The binder covers a largely aromatic surface on a carbohydrate binding domain-containing protein from Actinomycetes, where tyrosines and tryptophans project from strands and neighbouring loops.

Target sequence: MVNGGFEAGSTSGWSCQAGDRVVTSPVHSGSYALAGTPDNSTTAQCTQTVTVSPNTTYTLSAWVNGSYVYLGANAASGDVNTWTPGTNGTYQQLSLRLTTGATQTSLTLYIHGWYAQPTYYADDITLN

Starting design, a 63-residue minibinder: DFEKEIAELKKELRELVIEAMDRGDKEMTNKAQKLMDRLFKIKTEKAKREMKKLIKELKKHLQ

Computed backbone of the complex, before any changes:
């Protein structure tokens, strides 16, 4: 995956809904982080599709700051995700493990907030 | 009207996801999110009435 820490200074490598941009504060590491501001019709989602090995277990992680933040991807069992109702104004880590399907060579991962909820922040998104 | 009622159902379902997340109920959160995905695709009165019933069922589980 590319630009998981947003240090490109942009959302390059990501496909984002309206309301997503890169900010210089608050950040978890480096100089930049993602900021997403949902509205009534969007969750301010960003996605990236990456190449993966079939039948392989990966750990997807992200540092997030905000309320009602989702991290997820498509796996052999379908969509897998994890979320937080809130981080109390600090960065906290979301992490999930997923196993790819027998013929799966690509993975679409996502980060988003929730409809009509405040701006969320994300940084240091990794797939290992 | 149809569109107004759909907008009200969207608001209601968005709030149900918030309630389920606040309670830490992962299964209910996932169920409500899936209903939200279906709601964006509804184009008939029949499907709207079915969705309204499903949202009522979810509310019962959260009470």
């Amino acid at each position: 995956m590319v630009n998981g820490g947003f240090e490109a200074g942009s959302t390059s490598g990501w496909s984002c809904q309206a309301g997503d941009r890169v900010v210089t504060s608050p950040v978890h590491s480096g100089s930049y982080a993602l900021a997403g501001t949902p509205d009534n019709s969007t969750t301010a989602q960003c996605t990236q599709t990456v190449t993966v090995s079939p039948n392989t277990t990966y750990t997807l992680s992200a540092w997030v700051n905000g309320s009602y933040v989702y991290l997820g991807a498509n796996a052999a069992s379908g969509d897998v995700n994890t979320w937080t109702p809130g981080t109390n104004g600090t960065y906290q880590q979301l992490s999930l493990r997923l196993t790819t399907g027998a013929t799966q060579t690509s993975l679409t991962l996502y980060i988003h907030g929730w409809y009509a909820q405040p701006t969320y922040y994300a940084d240091d998104i990794t797939l290992n | 009207d149809f569109e107004k009622e759909i907008a009200e159902l969207k608001k209601e379902l968005r709030e149900l996801v918030i309630e389920a997340m606040d309670r830490g109920d992962k299964e209910m959160t996932n169920k409500a999110q899936k209903l939200m995905d279906r709601l964006f695709k509804i184009k008939t009165e029949k499907a709207k009435r079915e969705m309204k019933k499903l949202i009522k069922e979810l509310k019962k589980h959260l009470q």

The target's strands supply Tyr68, Tyr70, Asn81 and Trp83, and its loops supply Asn40, Ser41, Trp114, Tyr115, Ala116 and Gln117. The binder initially meets this surface with Arg14, Val17, Ile18, Met21 and Asp22 on its first helix, and Lys26, Thr29, Gln33, Met36 and Phe40 on its second. Each candidate is made from, and compared with, the working design, meaning the best so far. All structures and mutational effects here come from computational prediction, not from measurement.

## Candidate 1: D22I, K26I, M36F

With D22I, K26I and M36F, the candidate is expected to be a much weaker binder. In the starting design, Asp22 hydrogen-bonds to target Tyr68, Lys26 lies against Trp83, and Met36 against Tyr115. Isoleucine cannot keep that hydrogen bond, but the candidate has no reliable placement on the target, and no single mutation can be blamed.

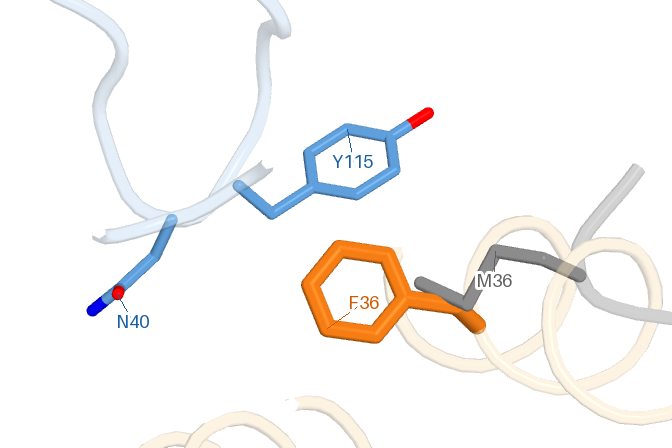
M36F beside target Asn40 and Tyr115, with the old side chain in gray, the new one in orange and target residues in blue. These views use one predicted model apiece and draw its polar contacts as dashes; the text follows the consensus of the predictions, so the two can differ.

## Candidate 2: R14H, D22Y

R14H with D22Y is expected to give a weaker binder. Arg14 lies along target Asn40 and Tyr115 and makes backbone-mediated hydrogen bonds with Asn40 and Trp114. Histidine has less reach, and tyrosine at 22 may be too large to preserve the bond to target Tyr68. Either could matter, since the new binding geometry is uncertain.

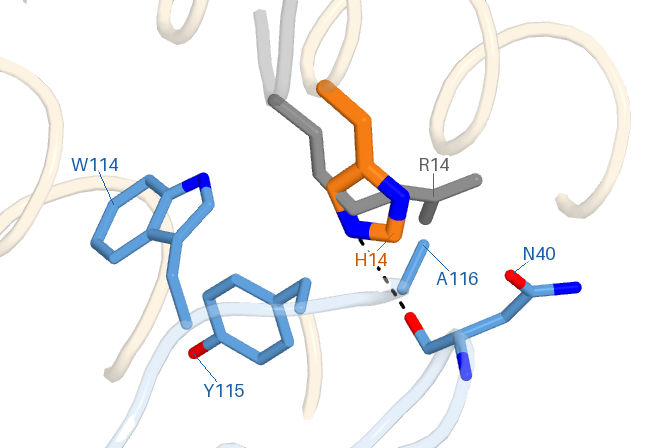
R14H with target Asn40, Trp114, Tyr115 and Ala116.

## Candidate 3: I18K

The single mutation I18K yields what is expected to be a far weaker binder. Ile18 rests against target Tyr68, Trp114 and Gln117, whereas the lysine variant cannot be placed with confidence. In this sequence, the new positive charge sits one helical turn from the binder's Arg14, which may be unfavorable.

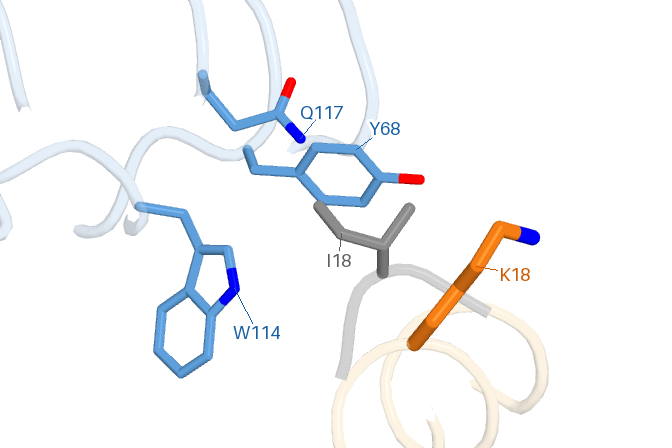
I18K with target Tyr68, Trp114 and Gln117.

## Candidate 4: T29F

After T29F, a much weaker binder is expected. The small Thr29 on the second helix touches target Trp83. A phenyl ring may need more room than this spot offers, though there is no dependable model of the new complex to show a clash.

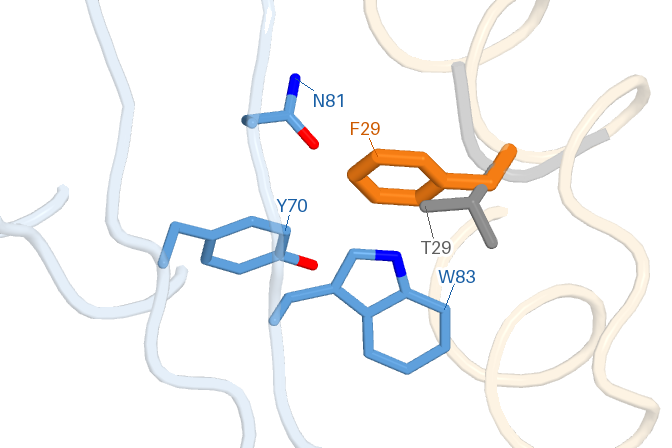
T29F near target Tyr70, Asn81 and Trp83.

## Candidate 5: I18F, T29M

Combining I18F and T29M is expected to make the binder much weaker. Ile18, against target Tyr68, Trp114 and Gln117, and Thr29, against Trp83, both give way to larger side chains. Crowding is plausible, but the new contacts are unresolved and the two effects cannot be separated.

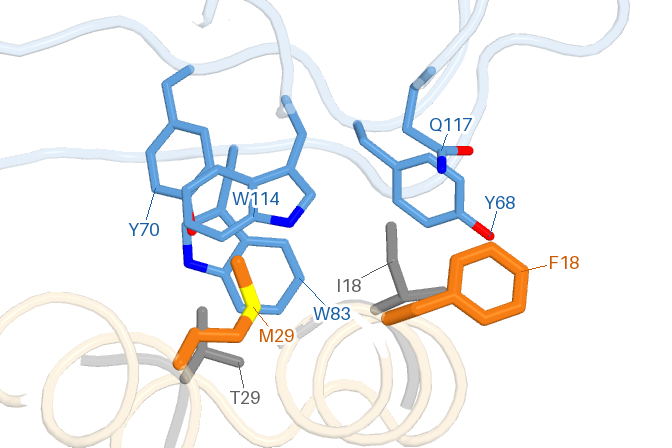
I18F and T29M laid onto the working design's pose, with target Tyr68, Tyr70, Trp83, Trp114 and Gln117.

## Candidate 6: M21Y, D25E, F40I

The candidate carrying M21Y, D25E and F40I is expected to be a far weaker binder. Met21 spans target Tyr68, Tyr70 and Trp83, the binder's Phe40 meets Tyr115, and its loop residue Asp25 only grazes Trp83. A rigid ring at 21 or the loss of one at 40 could spoil this packing, although no trustworthy arrangement emerges to distinguish them.

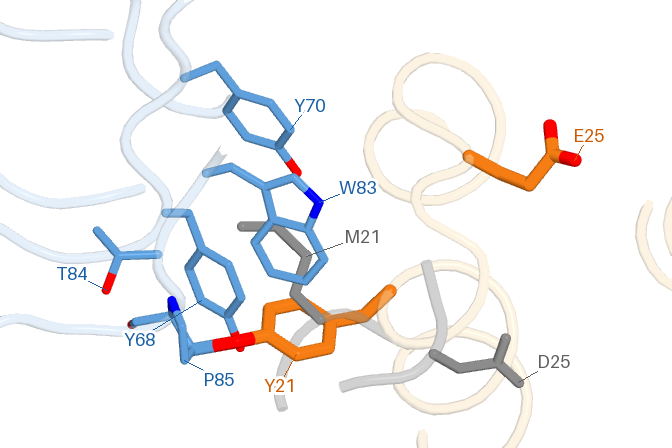
M21Y and D25E with target Tyr68, Tyr70, Trp83, Thr84 and Pro85.

## Candidate 7: R14I, Q33N

R14I and Q33N together are expected to produce a stronger binder, and this becomes the working design. Ile14 gives up arginine's hydrogen bonds, keeps contact with target Asn40 and Tyr115, and adds Ala116. Asn33, one methylene shorter than glutamine, still hydrogen-bonds to target Tyr70 and touches Trp114.

Elsewhere, binder Lys10 gains a hydrogen bond to target Ser41, and Met21 and Met36 both reach Trp114. Packing is lost between binder Ile18, Asp22 and Lys26 and target Gln117, Tyr68 and Trp83, respectively. The shorter side chains may let the helices settle around Trp114, though neither mutation is tested alone here.

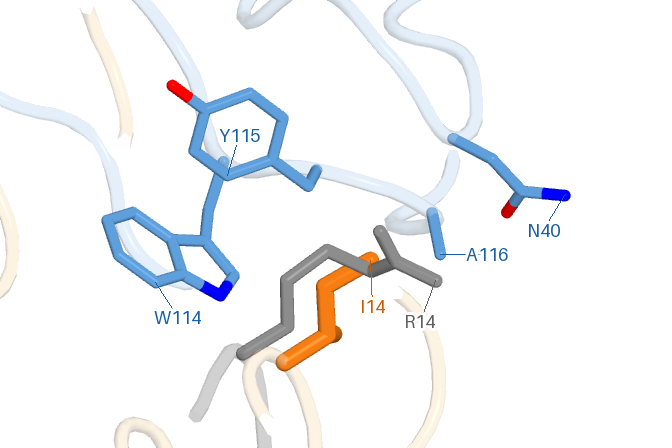
R14I with target Asn40, Trp114, Tyr115 and Ala116.

## Candidate 8: V17W, T29F

V17W paired with T29F is expected to leave a much weaker binder. Val17 sits against target Trp114, while Thr29 now only brushes Tyr70. Two large rings might hold the helices off the surface, consistent with the earlier T29F result, but their positions cannot be established.

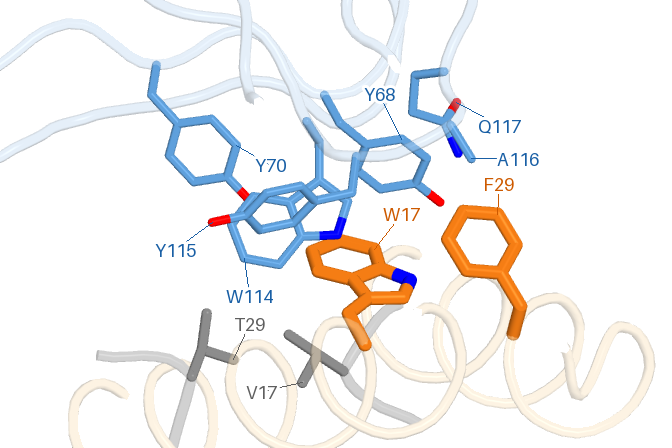
V17W and T29F with target Tyr68, Tyr70, Trp114, Tyr115, Ala116 and Gln117.

## Candidate 9: M21F

With M21F alone, the expectation is a far weaker binder. Met21 now touches four aromatic target residues: Tyr68, Tyr70, Trp83 and Trp114. Phenylalanine is also nonpolar, yet the candidate finds no convincing fit, suggesting that methionine's slender, flexible shape matters.

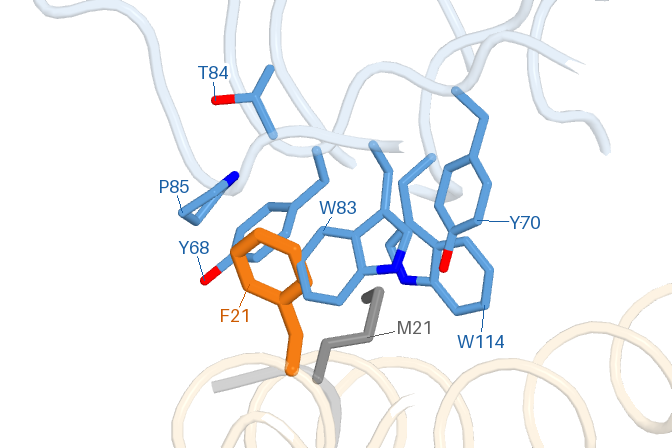
M21F laid onto the working design's pose, with target Tyr68, Tyr70, Trp83, Thr84, Pro85 and Trp114.

## Candidate 10: I18K

I18K, now made alongside Ile14 and Asn33, is expected to give a much stronger binder and is carried forward. Like isoleucine, Lys18 lies against target Tyr68 and Trp114. Binder Asn33 exchanges its packing against Trp114 for a hydrogen bond, Ile14 gains contact with that tryptophan, and Asp37 gains a backbone-mediated hydrogen bond with target Tyr115.

Lysine can suit aromatic surfaces, offering a hydrocarbon stem for packing and a cation that attracts ring faces. The reversal from candidate 3 shows that its value depends on the surrounding sequence. Removing Arg14 may have relieved charge repulsion, although position 33 also differs.

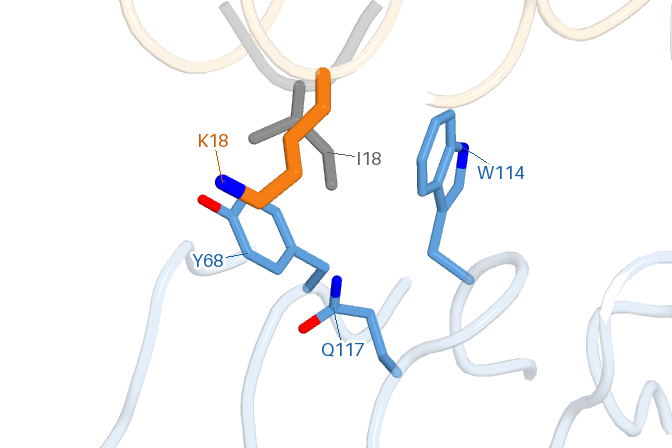
I18K beside target Tyr68, Trp114 and Gln117.

## Candidate 11: K4R, V17G, N30D

With K4R, V17G and N30D, the binder is expected to be about as strong as before, and the mutations are not kept. Position 4 has no steady target contact in either form. Gly17 retains little of valine's contact with target Trp114, and Asp30 loses asparagine's hydrogen bond to target Asn81.

Other contacts shift. Binder Lys10 trades its bond to target Ser41 for contact with Asn40, Lys18 reaches Gln117, and Ile14 swaps packing against Asn40 and Trp114 for a backbone hydrogen bond to Trp114. The gains may offset the losses.

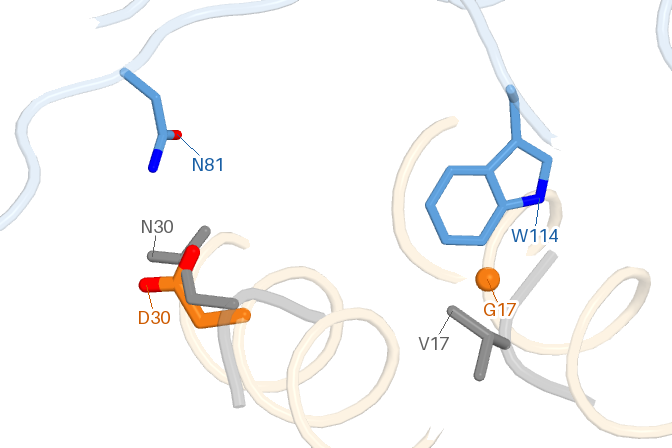
V17G and N30D with target Asn81 and Trp114.

## Candidate 12: I14R

Restoring arginine through I14R is expected to make a far weaker binder. Ile14 nestles against target Asn40, Trp114 and Tyr115, and its replacement leaves the complex poorly defined. This single change supports a compact nonpolar residue here, and fits the proposed repulsion between binder Arg14 and Lys18.

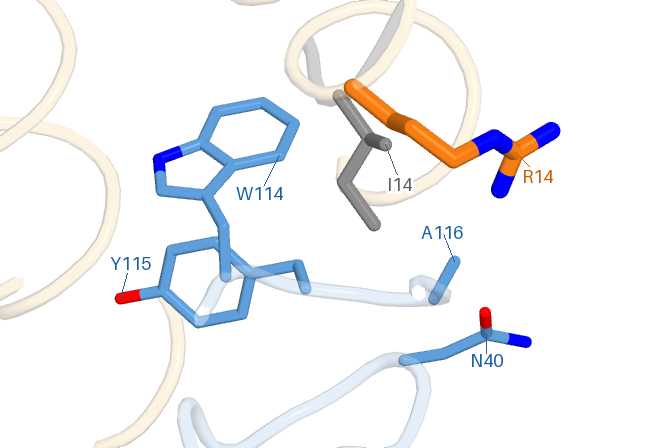
I14R laid onto the working design's pose, with target Asn40, Trp114, Tyr115 and Ala116.

## Candidate 13: I14Y

The I14Y candidate is expected to be a much weaker binder. Isoleucine's contacts with the target loops have no reliably modelled replacement. Because tyrosine is uncharged, repulsion cannot explain every loss at this position, and size or shape probably counts too.

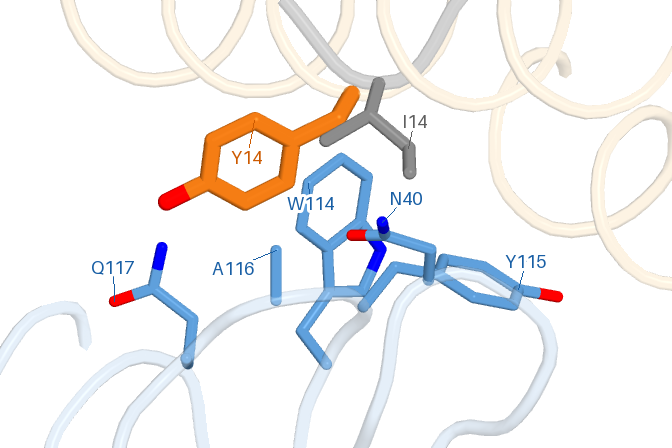
I14Y laid onto the working design's pose, with target Asn40, Trp114, Tyr115, Ala116 and Gln117.

## Candidate 14: M21I

From M21I, a far weaker binder is expected. Isoleucine preserves hydrophobicity but is shorter and branches near the backbone. Its contacts are uncertain, but it probably cannot thread among the four aromatic target residues as methionine does.

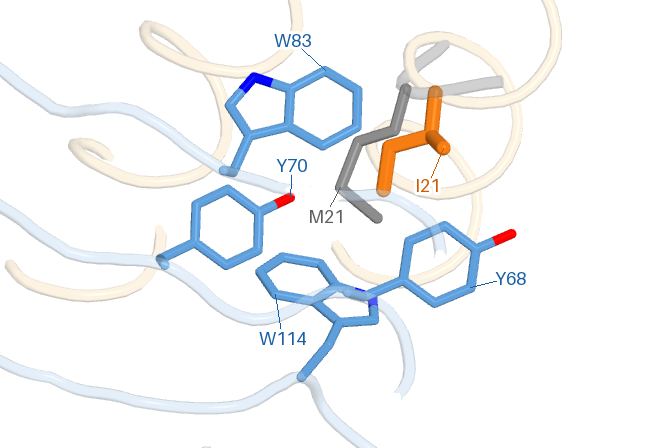
M21I with target Tyr68, Tyr70, Trp83 and Trp114.

## Candidate 15: F2L, E3F, A20L

F2L, E3F and A20L are expected to make a stronger binder, and all three enter the working design. None of these first-helix positions steadily touches the target before or after, and the only added contact joins binder Ile14 to target Ala116. The contacts do not readily explain the gain, which might arise within the binder's own fold.

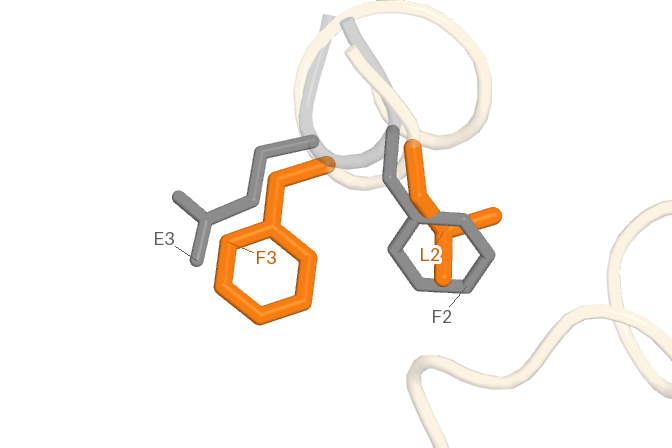
F2L and E3F, with no target residue close enough to be drawn.

## Candidate 16: V17L, K18G, N33W

Introducing V17L, K18G and N33W gives a candidate expected to be a much weaker binder. In the working design, Val17 and Lys18 touch target Trp114, Lys18 also lies against and hydrogen-bonds to Tyr68, and Asn33 bonds to Tyr70 and Trp114. Glycine removes a side chain and tends to destabilize helices, while leucine and tryptophan add bulk. Without a credible bound structure, the cause remains open.

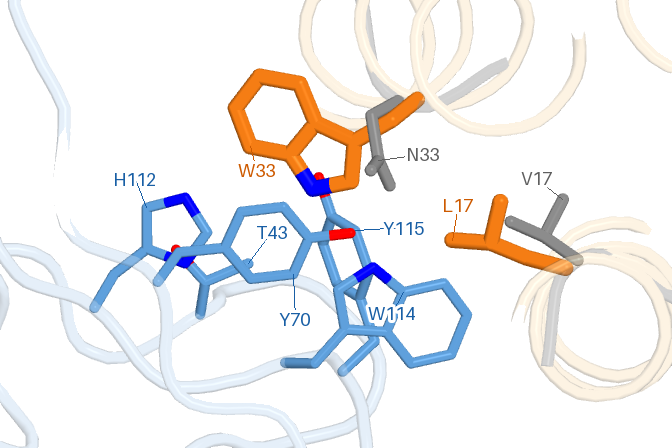
N33W and V17L laid onto the working design's pose, with target Thr43, Tyr70, His112, Trp114 and Tyr115.

## Candidate 17: M21Q, K41G

M21Q with K41G is expected to yield a far weaker binder. Gln21 still touches target Tyr68, Trp83 and Trp114, and hydrogen-bonds to Tyr70. Binder Asn33 gains packing against Trp114, but Lys18 loses it, and Ile14 leaves target Ala116.

The new bond may not repay the cost of burying a polar amide among rings. Position 41 has no steady target contact either way, though glycine there could also weaken the second helix.

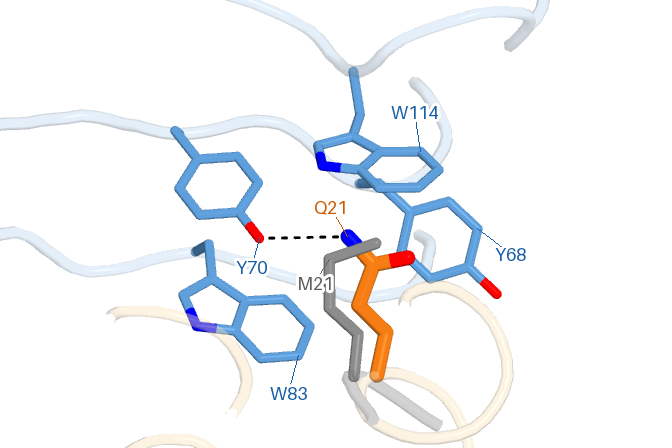
M21Q with target Tyr68, Tyr70, Trp83 and Trp114.

## Candidate 18: K10T, K11S, M36R

For K10T, K11S and M36R together, the expected result is a much weaker binder. Lys10 bonds to target Ser41, Lys11 skims Asn40, and Met36 lies against Trp114 and Tyr115. Threonine may fall short of Ser41, and arginine brings charge to a nonpolar contact. Both explanations are tentative because the candidate's placement is unsettled.

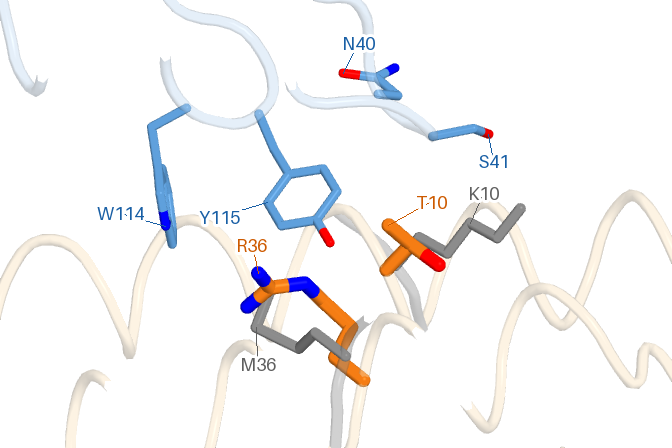
M36R and K10T laid onto the working design's pose, with target Asn40, Ser41, Trp114 and Tyr115.

## Candidate 19: K10A, M36F

K10A and M36F are expected to make the binder far weaker. Ala10 loses the hydrogen bond to target Ser41, while Phe36 keeps methionine's partners, Trp114 and Tyr115. Binder Met21 parts from Trp114, and Ile14 from Asn40 and Ala116. New contacts link binder Ile14 to Trp114 through a backbone hydrogen bond, Lys18 to Gln117, and Thr29 to Trp83.

Candidate 11 lost the Ser41 bond without evident cost, which hints that the rigid ring at 36 disturbs the fit, but neither mutation is isolated.

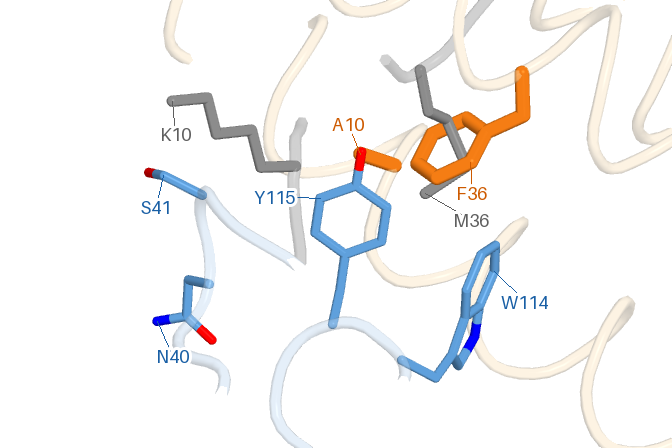
M36F and K10A with target Asn40, Ser41, Trp114 and Tyr115.

## What the surface favors

The best design is candidate 15, which carries F2L, E3F, R14I, I18K, A20L and Q33N. Its interface is modelled with confidence, and it is expected to be a much stronger binder than the starting design.

Final sequence: DLFKEIAELKKELIELVKELMDRGDKEMTNKANKLMDRLFKIKTEKAKREMKKLIKELKKHLQ

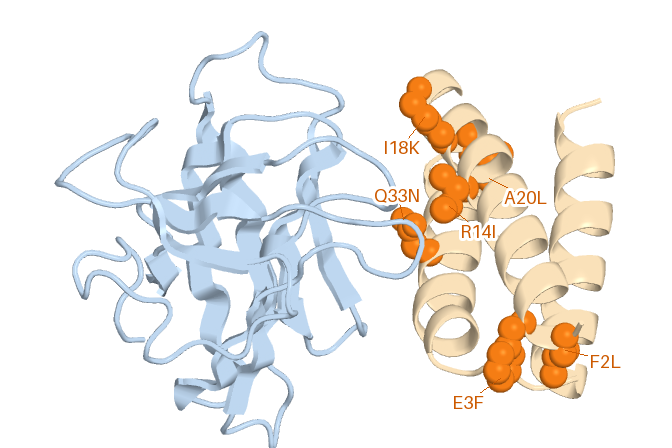
The whole final complex, with the target in pale blue, the binder in pale orange and side chains that differ from the start as orange spheres.

The predictions favor a binder that surrounds target Trp114 with aliphatic packing from both helices. They prefer compact, nonpolar isoleucine at 14 against the target loops, and flexible methionine at 21 among Tyr68, Tyr70, Trp83 and Trp114. Lysine at 18 is favored once Ile14 and Asn33 are present. Binder Val17 and Met36 add packing against Trp114, although Val17 appears less essential, and Met36 and Phe40 cover target Tyr115.

Polar side chains complete the favored interface: binder Asn33 bridges target Tyr70 and Trp114, Lys18 and Asp22 bond to Tyr68, and Lys10 reaches Ser41. The predictions disfavor aromatic or branched replacements at 21, and probably polar ones, along with tyrosine at 14, phenylalanine at 29, and Arg14 paired with Lys18. Although this target surface is rich in rings, every candidate that adds an aromatic side chain at a contacting position is expected to be a weaker binder. The preferred partners for those rings are nonaromatic side chains shaped to fit between them.